# Tuning a nanobody against a RelE family toxin

The target was a RelE family toxin from a type II toxin-antitoxin system of Pyxidicoccus, or possibly one domain of that protein. The binding site was a largely helical surface mixing acidic, polar and hydrophobic side chains.

Target sequence: MHPGRIFISQSAEFQLKRLPEDVRLHIETHLENLAAALEQGSPEQLLARLQREDDGFVANVGAALIFFSVDANLRALTVQRLVQVDVQQGGSSR

Starting nanobody: EVQLVESGGGLVQPGGSLRLSCAASGSTFSVSVMAWYRQAPGKGRELVAGILRSGRTRYADSVKGRFTISRDNAKNTLYLQMNSLRPEDTAVYYCAFGTDSLTRPSWYSYWGQGTLVTVSS

This is the structural model for those sequences.
């Protein structure tokens, strides 16, 4: 169980299973930090600092982009989907 | 700033056990994840196990059921208990501590120098 209120959609669960284990670890670390900040601080101040994308938010964690939404009333975040950057881009830009 | 020193490596027979330690000095307030990596000769470095601030753990498939990651907050020390060791576990083992900002997630910020584990008859 993830700390705080972290929810992962079925699509995102499937995508997570395909990621390297260390990338998954970093994603989980970032989500836990976001959830902790959401519980302890002002949701509005947190959201104002995050990168917006479409009707939600995006974070770049290693070679993966995480698209997520936040429910400020429930102080919860939902991972909607993940996109792994192509191997050539991730590998060559290191 | 955090400095990491691994210990506990050595020569062990197949089927044996070792316990690795990673002592951290300095402030670990910003540390969000702690992990063990290993690198065998001629191969890339791979994740062995990780533990998050919450205590949640993750293991490489090759070590599940045999290795256990843990931490001792009072001693500021990370551990890796390795049981049922196999020759393919032979590698230099590194501990790594990672920080993460809310707007700029980072990879690992601190690495130890490594401790050699050799599993051989």
């Amino acid at each position: 169980m993830h700390p705080g209120r972290i929810f992962i959609s079925q699509s995102a669960e499937f995508q997570l299973k395909r990621l390297p284990e260390d990338v998954r670890l970093h994603i989980e670390t970032h989500l836990e930090n976001l959830a902790a900040a959401l519980e302890q601080g002002s949701p509005e101040q947190l959201l104002a600092r995050l990168q917006r994308e479409d009707d939600g938010f995006v974070a770049n964690v290693g070679a993966a982009l995480i698209f997520f939404s936040v429910d400020a009333n429930l102080r919860a975040l939902t991972v909607q989907r993940l996109v792994q950057v192509d191997v050539q881009q991730g590998g060559s830009s290191r | 700033e955090v400095q990491l020193v691994e210990s506990g490596g050595g020569l062990v027979q197949p089927g044996g056990s070792l316990r690795l330690s990673c002592a951290a000095s300095g402030s670990t307030f910003s540390v969000s994840v702690m992990a063990w990596y290993r690198q065998a000769p001629g191969k890339g470095r791979e994740l062995v196990a990780g533990i998050l601030r919450s205590g949640r753990t993750r293991y490489a498939d090759s070590v599940k059921g045999r290795f256990t990651i843990s931490r001792d907050n009072a001693k500021n020390t990370l551990y890796l208990q390795m049981n049922s060791l196999r020759p393919e576990d032979t590698a230099v083992y590194y501990c790594a501590f990672g920080t993460d900002s809310l707007t700029r997630p980072s990879w690992y910020s601190y690495w130890g120098q490594g401790t050699l584990v050799t599993v051989s008859s």

Residues are numbered sequentially along each chain, without an antibody numbering scheme. All structures and outcome scores were computed, and none was confirmed by experiment.

At the start, the binder's framework lay against target Glu21, Asp22 and Leu25. Of its three binding loops, CDR1 and CDR2 met the target mainly from Glu21 to Asn33, while CDR3 covered target His26, His30 and their surroundings.

## Variant 1

Mutating binder threonine 99 to isoleucine, serine 101 to threonine and proline 105 to glutamate gave a variant inferior to the start by the score. Pro105 had rested against target His30 and Val61, while the other two made little contact. Losing that packing may have mattered, but the variant could not be placed reliably on the target.

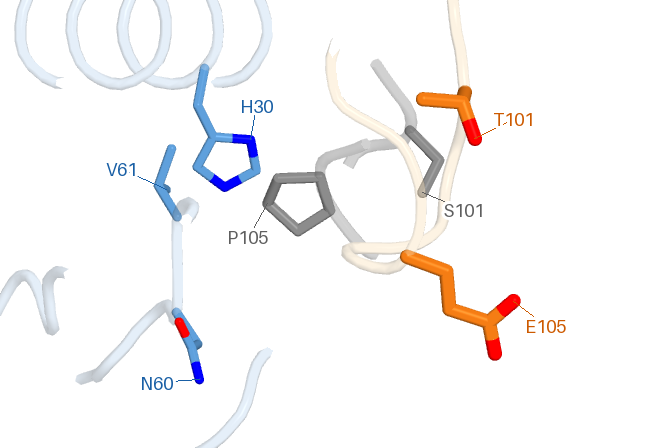
Proline 105 to glutamate and serine 101 to threonine, overlaid on the earlier pose, with old side chains gray, new ones orange and target His30, Asn60 and Val61 blue. These views use one predicted model apiece and draw its polar contacts as dashes; the text counts only contacts that most of the models share.

## Variant 2

Changing tryptophan 107 to phenylalanine proved superior by the score and gave the best design so far. Both rings packed against target His26 and Gly62, so local contacts did not explain the gain. Elsewhere, binder Tyr37 acquired a hydrogen bond to target Asp22, which may have helped.

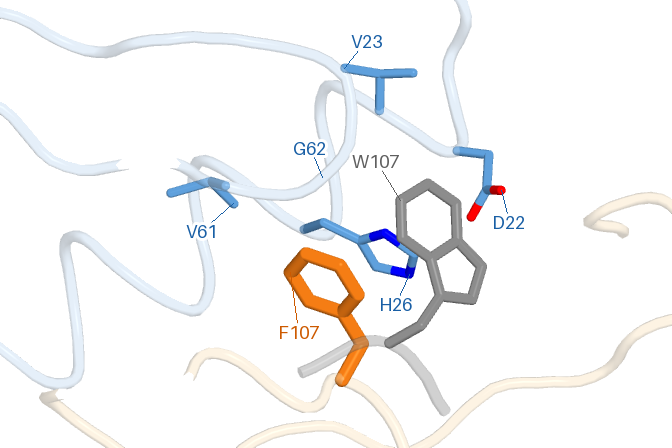
Tryptophan 107 to phenylalanine, with target Asp22, His26 and Gly62.

## Variant 3

Together, serine 32 to arginine, serine 54 to asparagine and leucine 102 to methionine were far inferior to variant 2. Binder Ser54 had hydrogen-bonded to target Glu32, and Leu102 had covered target Asn33, Leu34 and Ala37. Longer side chains may have fitted poorly, but no dependable pose emerged.

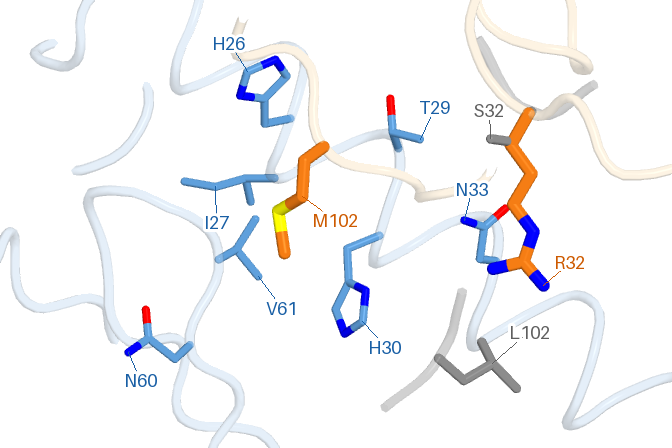
Leucine 102 to methionine and serine 32 to arginine, overlaid on the earlier pose near target Thr29, His30 and Asn33.

## Variant 4

The score rated aspartate 100 to leucine inferior to the best design so far. The aspartate had lain against target Asn33, whereas the leucine's placement was uncertain. A hydrocarbon side chain probably suited this polar patch less well.

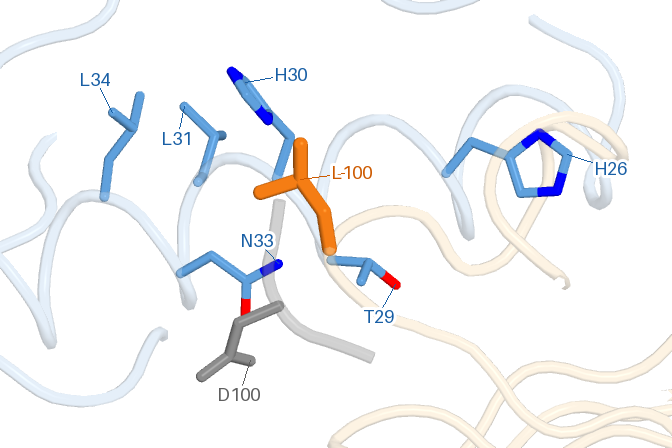
Aspartate 100 to leucine, overlaid on the earlier pose near target His26, His30 and Asn33.

## Variant 5

Leucine 52 to phenylalanine, leucine 102 to isoleucine and phenylalanine 107 to tryptophan made a far inferior combination. All three positions had supplied packing, with binder Leu52 spanning target Leu25, Glu28, Thr29 and Glu32. The mutations kept hydrophobic character but changed shape, and the prediction was too uncertain to locate any misfit.

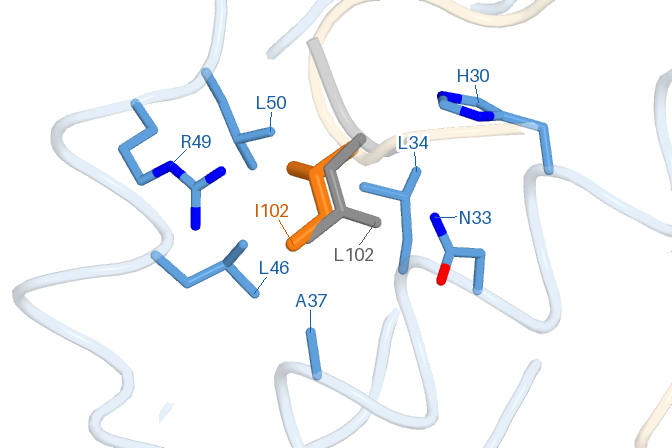
Leucine 102 to isoleucine, with target Asn33, Leu34 and Ala37.

## Variant 6

With phenylalanine 29 to serine, serine 101 to threonine and phenylalanine 107 to tryptophan, the design was inferior by the score. Of the original residues, only Phe107 had made substantial target contact. Undoing variant 2 plausibly contributed, although the new contacts could not be established.

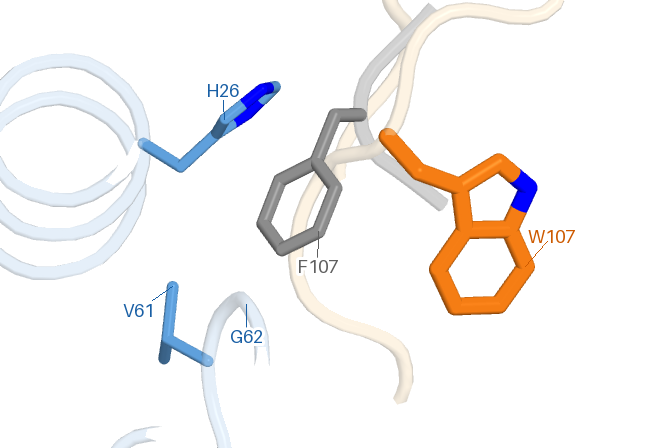
Phenylalanine 107 to tryptophan, beside target His26, Val61 and Gly62.

## Variant 7

Tyrosine 108 to serine was far inferior to the best design so far. The tyrosine had packed against target His26, and without it the binder had no reliable placement. This design apparently depended on that contact, which a short serine would struggle to supply.

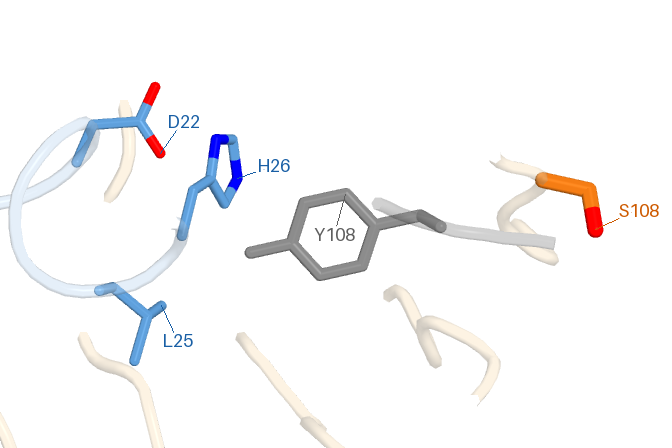
Tyrosine 108 to serine, overlaid on the earlier pose near target Asp22, Leu25 and His26.

## Variant 8

Combining glycine 98 to lysine, arginine 104 to glycine and tyrosine 108 to serine was far superior by the score, and all three were carried forward. Unlike the glycine, Lys98 reached target His26 with a hydrogen bond. Ser108 gave up the tyrosine's packing, and position 104 had no consistent contact before or after.

Binder Phe107 gained packing against target Thr29, while binder Leu52, Ser54 and Leu102 lost some of theirs. The lysine may have replaced the tyrosine as a partner for His26, though its effect was not separated from that of a more flexible Gly104.

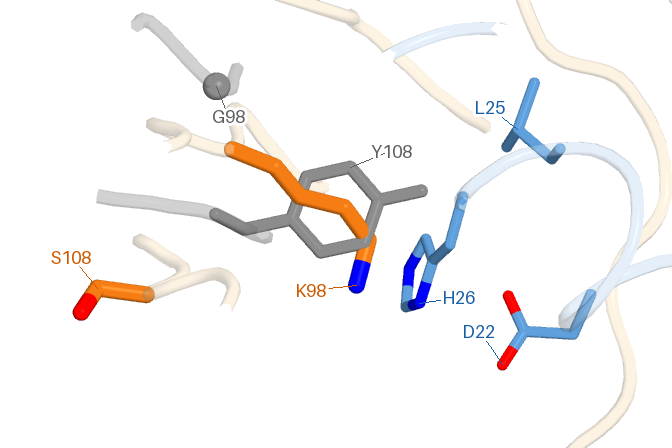
Tyrosine 108 to serine and glycine 98 to lysine, with target Asp22, Leu25 and His26.

## Variant 9

Arginine 58 to phenylalanine, tyrosine 59 to leucine and phenylalanine 107 to glycine were jointly far inferior to variant 8. Arg58 had formed salt bridges with target Glu21 and Glu28, and Phe107 had touched target His26, Thr29 and Val61. The new pose was unresolved, but glycine could hardly replace a ring's packing.

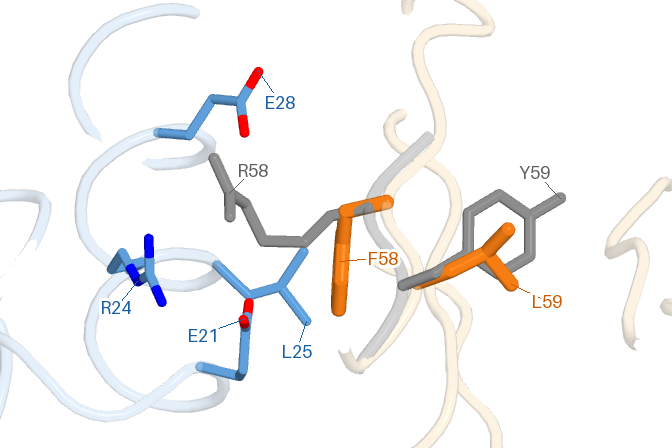
Arginine 58 to phenylalanine and tyrosine 59 to leucine, overlaid on the earlier pose near target Glu21, Arg24 and Glu28.

## Variant 10

Leucine 102 to valine left the score essentially unchanged and was not kept. Valine preserved the packing against target Asn33 and Leu34 and added a backbone hydrogen bond to target His30. A smaller aliphatic group seemed sufficient here.

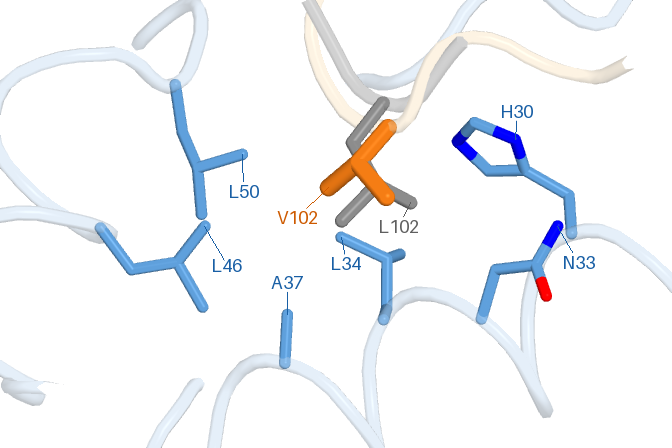
Leucine 102 to valine, beside target His30, Asn33 and Leu34.

## Variant 11

Mutating phenylalanine 29 to serine, lysine 98 to glycine and phenylalanine 107 to tryptophan produced a far inferior design. Its pose was uncertain, but the binder now lacked both Lys98 and Tyr108, which suggested too little support for target His26.

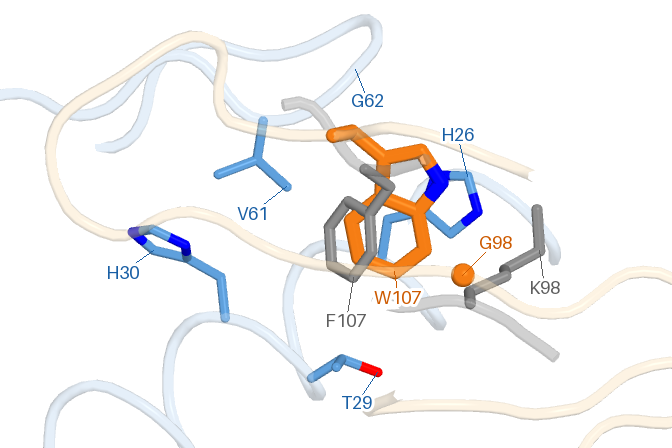
Phenylalanine 107 to tryptophan and lysine 98 to glycine, with target His26, Thr29 and Val61.

## Variant 12

By the score, phenylalanine 107 to tyrosine was inferior. The ring stayed against target His26 but lost target Thr29 and Val61, while binder Arg58 gained packing against target Glu28. The added hydroxyl may have shifted the ring away from its neighbours.

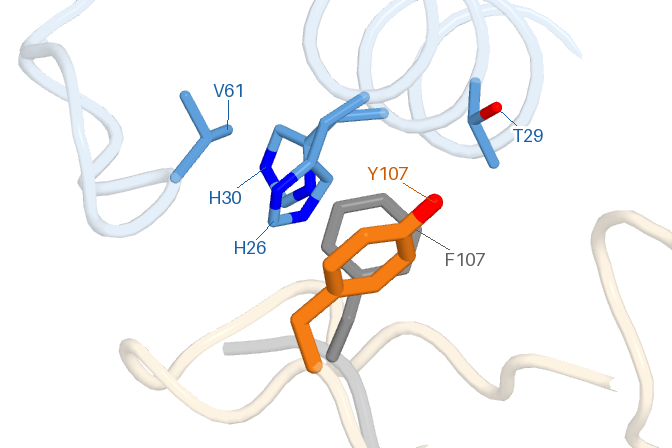
Phenylalanine 107 to tyrosine, near target His26, Thr29 and Val61.

## Variant 13

A variant carrying serine 32 to glutamine, arginine 56 to methionine and aspartate 100 to asparagine was far inferior. Ser32 had hydrogen-bonded to target Asn33, and Asp100 to target His30 and Asn33. Arg56 had made salt bridges to target Glu28 and Glu32, which methionine cannot form. Disrupting this polar network was a likely cause, though no trustworthy pose showed it.

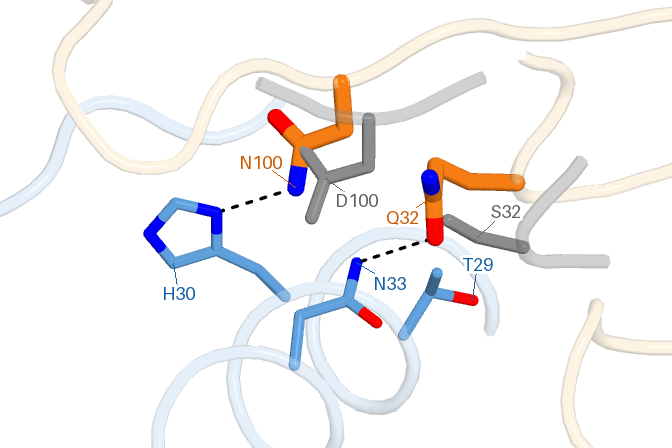
Aspartate 100 to asparagine and serine 32 to glutamine, with target Thr29, His30 and Asn33.

## Variant 14

Tyrosine 59 to arginine, leucine 102 to histidine and phenylalanine 107 to histidine proved far inferior by the score. The new contacts were unclear. Polar histidines may have been poor substitutes for the hydrophobic groups lying against target Leu34 and Val61.

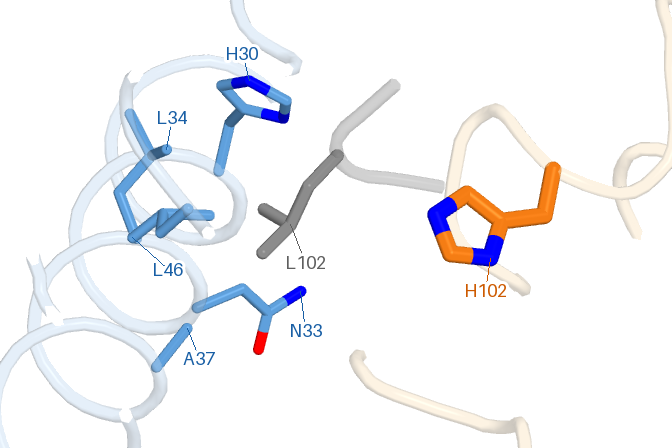
Leucine 102 to histidine, overlaid on the earlier pose near target Asn33, Leu34 and Ala37.

## Variant 15

Changing serine 54 to lysine, tyrosine 59 to leucine and serine 101 to proline gave a far inferior result. Ser54 had hydrogen-bonded to target Glu32, while the others only grazed the target. With no reliable pose, loss of that bond and distortion of CDR3 by proline both remained possible explanations.

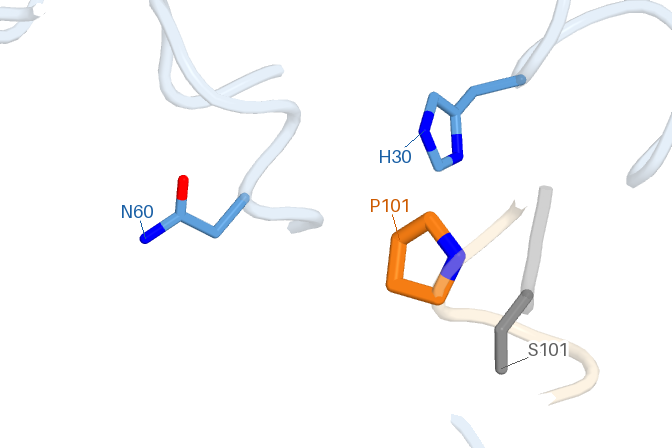
Serine 101 to proline, beside target His30 and Asn60.

## Variant 16

On its own, serine 54 to glycine was far inferior by the score. The hydrogen bond to target Glu32 disappeared, as did packing between binder Arg58 and target Arg24. The hydroxyl therefore seemed important, although glycine might also have loosened CDR2.

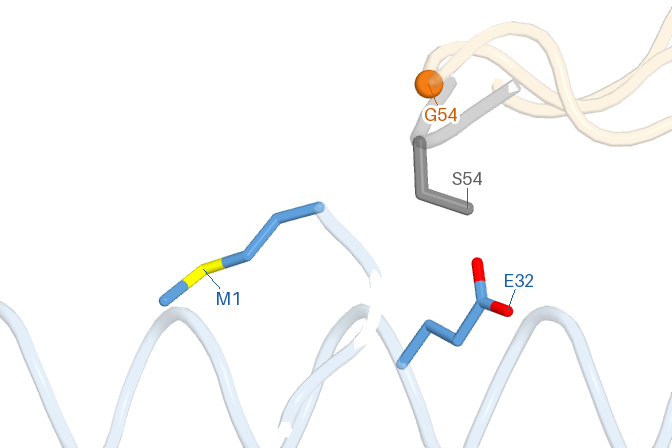
Serine 54 to glycine, with target Met1 and Glu32.

## Variant 17

Leucine 52 to phenylalanine, arginine 58 to leucine and phenylalanine 107 to tryptophan were together superior to variant 8, giving a new best design so far. Phe52 and Trp107 each added packing against target Leu25, although Trp107 lacked the contact with target Val61. Leu58 gave up the arginine's salt bridges but still touched target Arg24, now without like charges meeting.

Binder Lys98 traded its hydrogen bond to target His26 for packing against target Leu25. Binder Asp100 bonded to that histidine instead, and binder Asp61 gained a backbone hydrogen bond to target Glu21. Fuller coverage of Leu25 and reduced repulsion may both have helped, but no mutation was isolated. Both aromatic mutations had appeared in inferior variants, suggesting that their value depended on context.

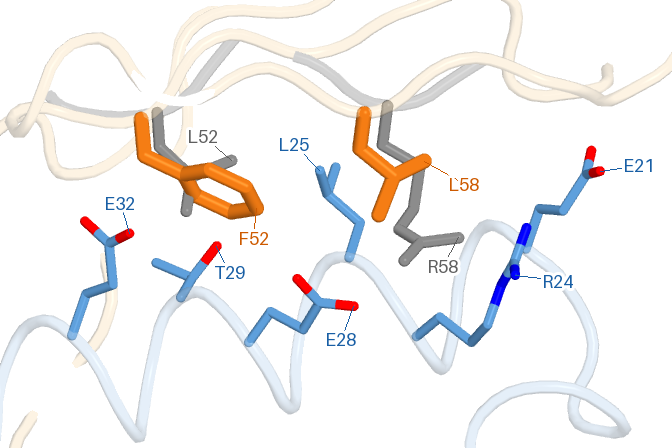
Leucine 52 to phenylalanine and arginine 58 to leucine, with target Arg24, Leu25 and Glu28.

## Variant 18

Aspartate 100 to tyrosine, serine 101 to threonine and leucine 102 to valine were inferior to variant 17 by the score. Tyr100 kept a hydrogen bond to target His30 and gained packing against target Thr29, but lost the bonds to target His26 and Asn33. Binder Trp107 also lost target Leu25. Contacts at positions 101 and 102 were unchanged, making the tyrosine the likeliest cause.

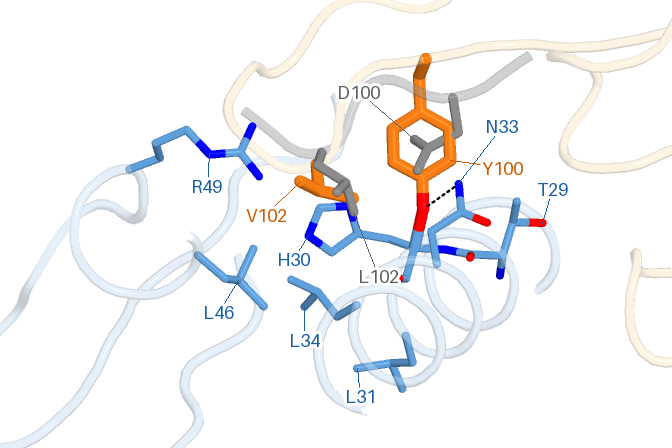
Leucine 102 to valine and aspartate 100 to tyrosine, with target Thr29, His30, Asn33 and Leu34.

## What this target wants from a binder

Variant 17 was the best overall, far superior to the start by the score, with a moderately confident predicted interface. It differed from the start at Phe52, Leu58, Lys98, Gly104 and Ser108.

Final sequence: EVQLVESGGGLVQPGGSLRLSCAASGSTFSVSVMAWYRQAPGKGRELVAGIFRSGRTLYADSVKGRFTISRDNAKNTLYLQMNSLRPEDTAVYYCAFKTDSLTGPSWSSYWGQGTLVTVSS

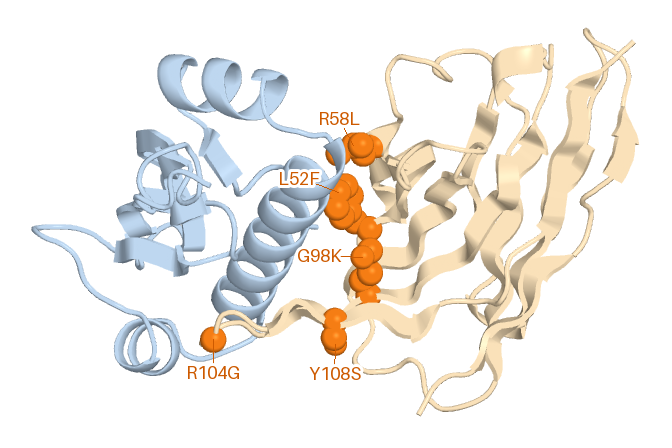
The final complex, with the target pale blue, the binder pale orange and side chains that differ from the start as orange spheres.

The predictions favored hydrophobic packing around target Leu25 and Thr29, supplied by binder Val33, Phe52 and Trp107, with Leu58 beside target Arg24. Position 107 suited phenylalanine or tryptophan according to context, and position 102 accepted leucine or valine against target Asn33 and Leu34.

Around this core, they favored polar partners: binder Ser54 for target Glu32, Arg56 for target Glu28 and Glu32, Tyr37 for target Asp22, Ser32 for target Asn33, and Asp100 for target His26, His30 and Asn33.

They disfavored glycine at binder position 54, leucine at 100 and tyrosine at 107, each tested alone. They also argued against removing Tyr108 unless another side chain, such as Lys98, reached the same patch of the target.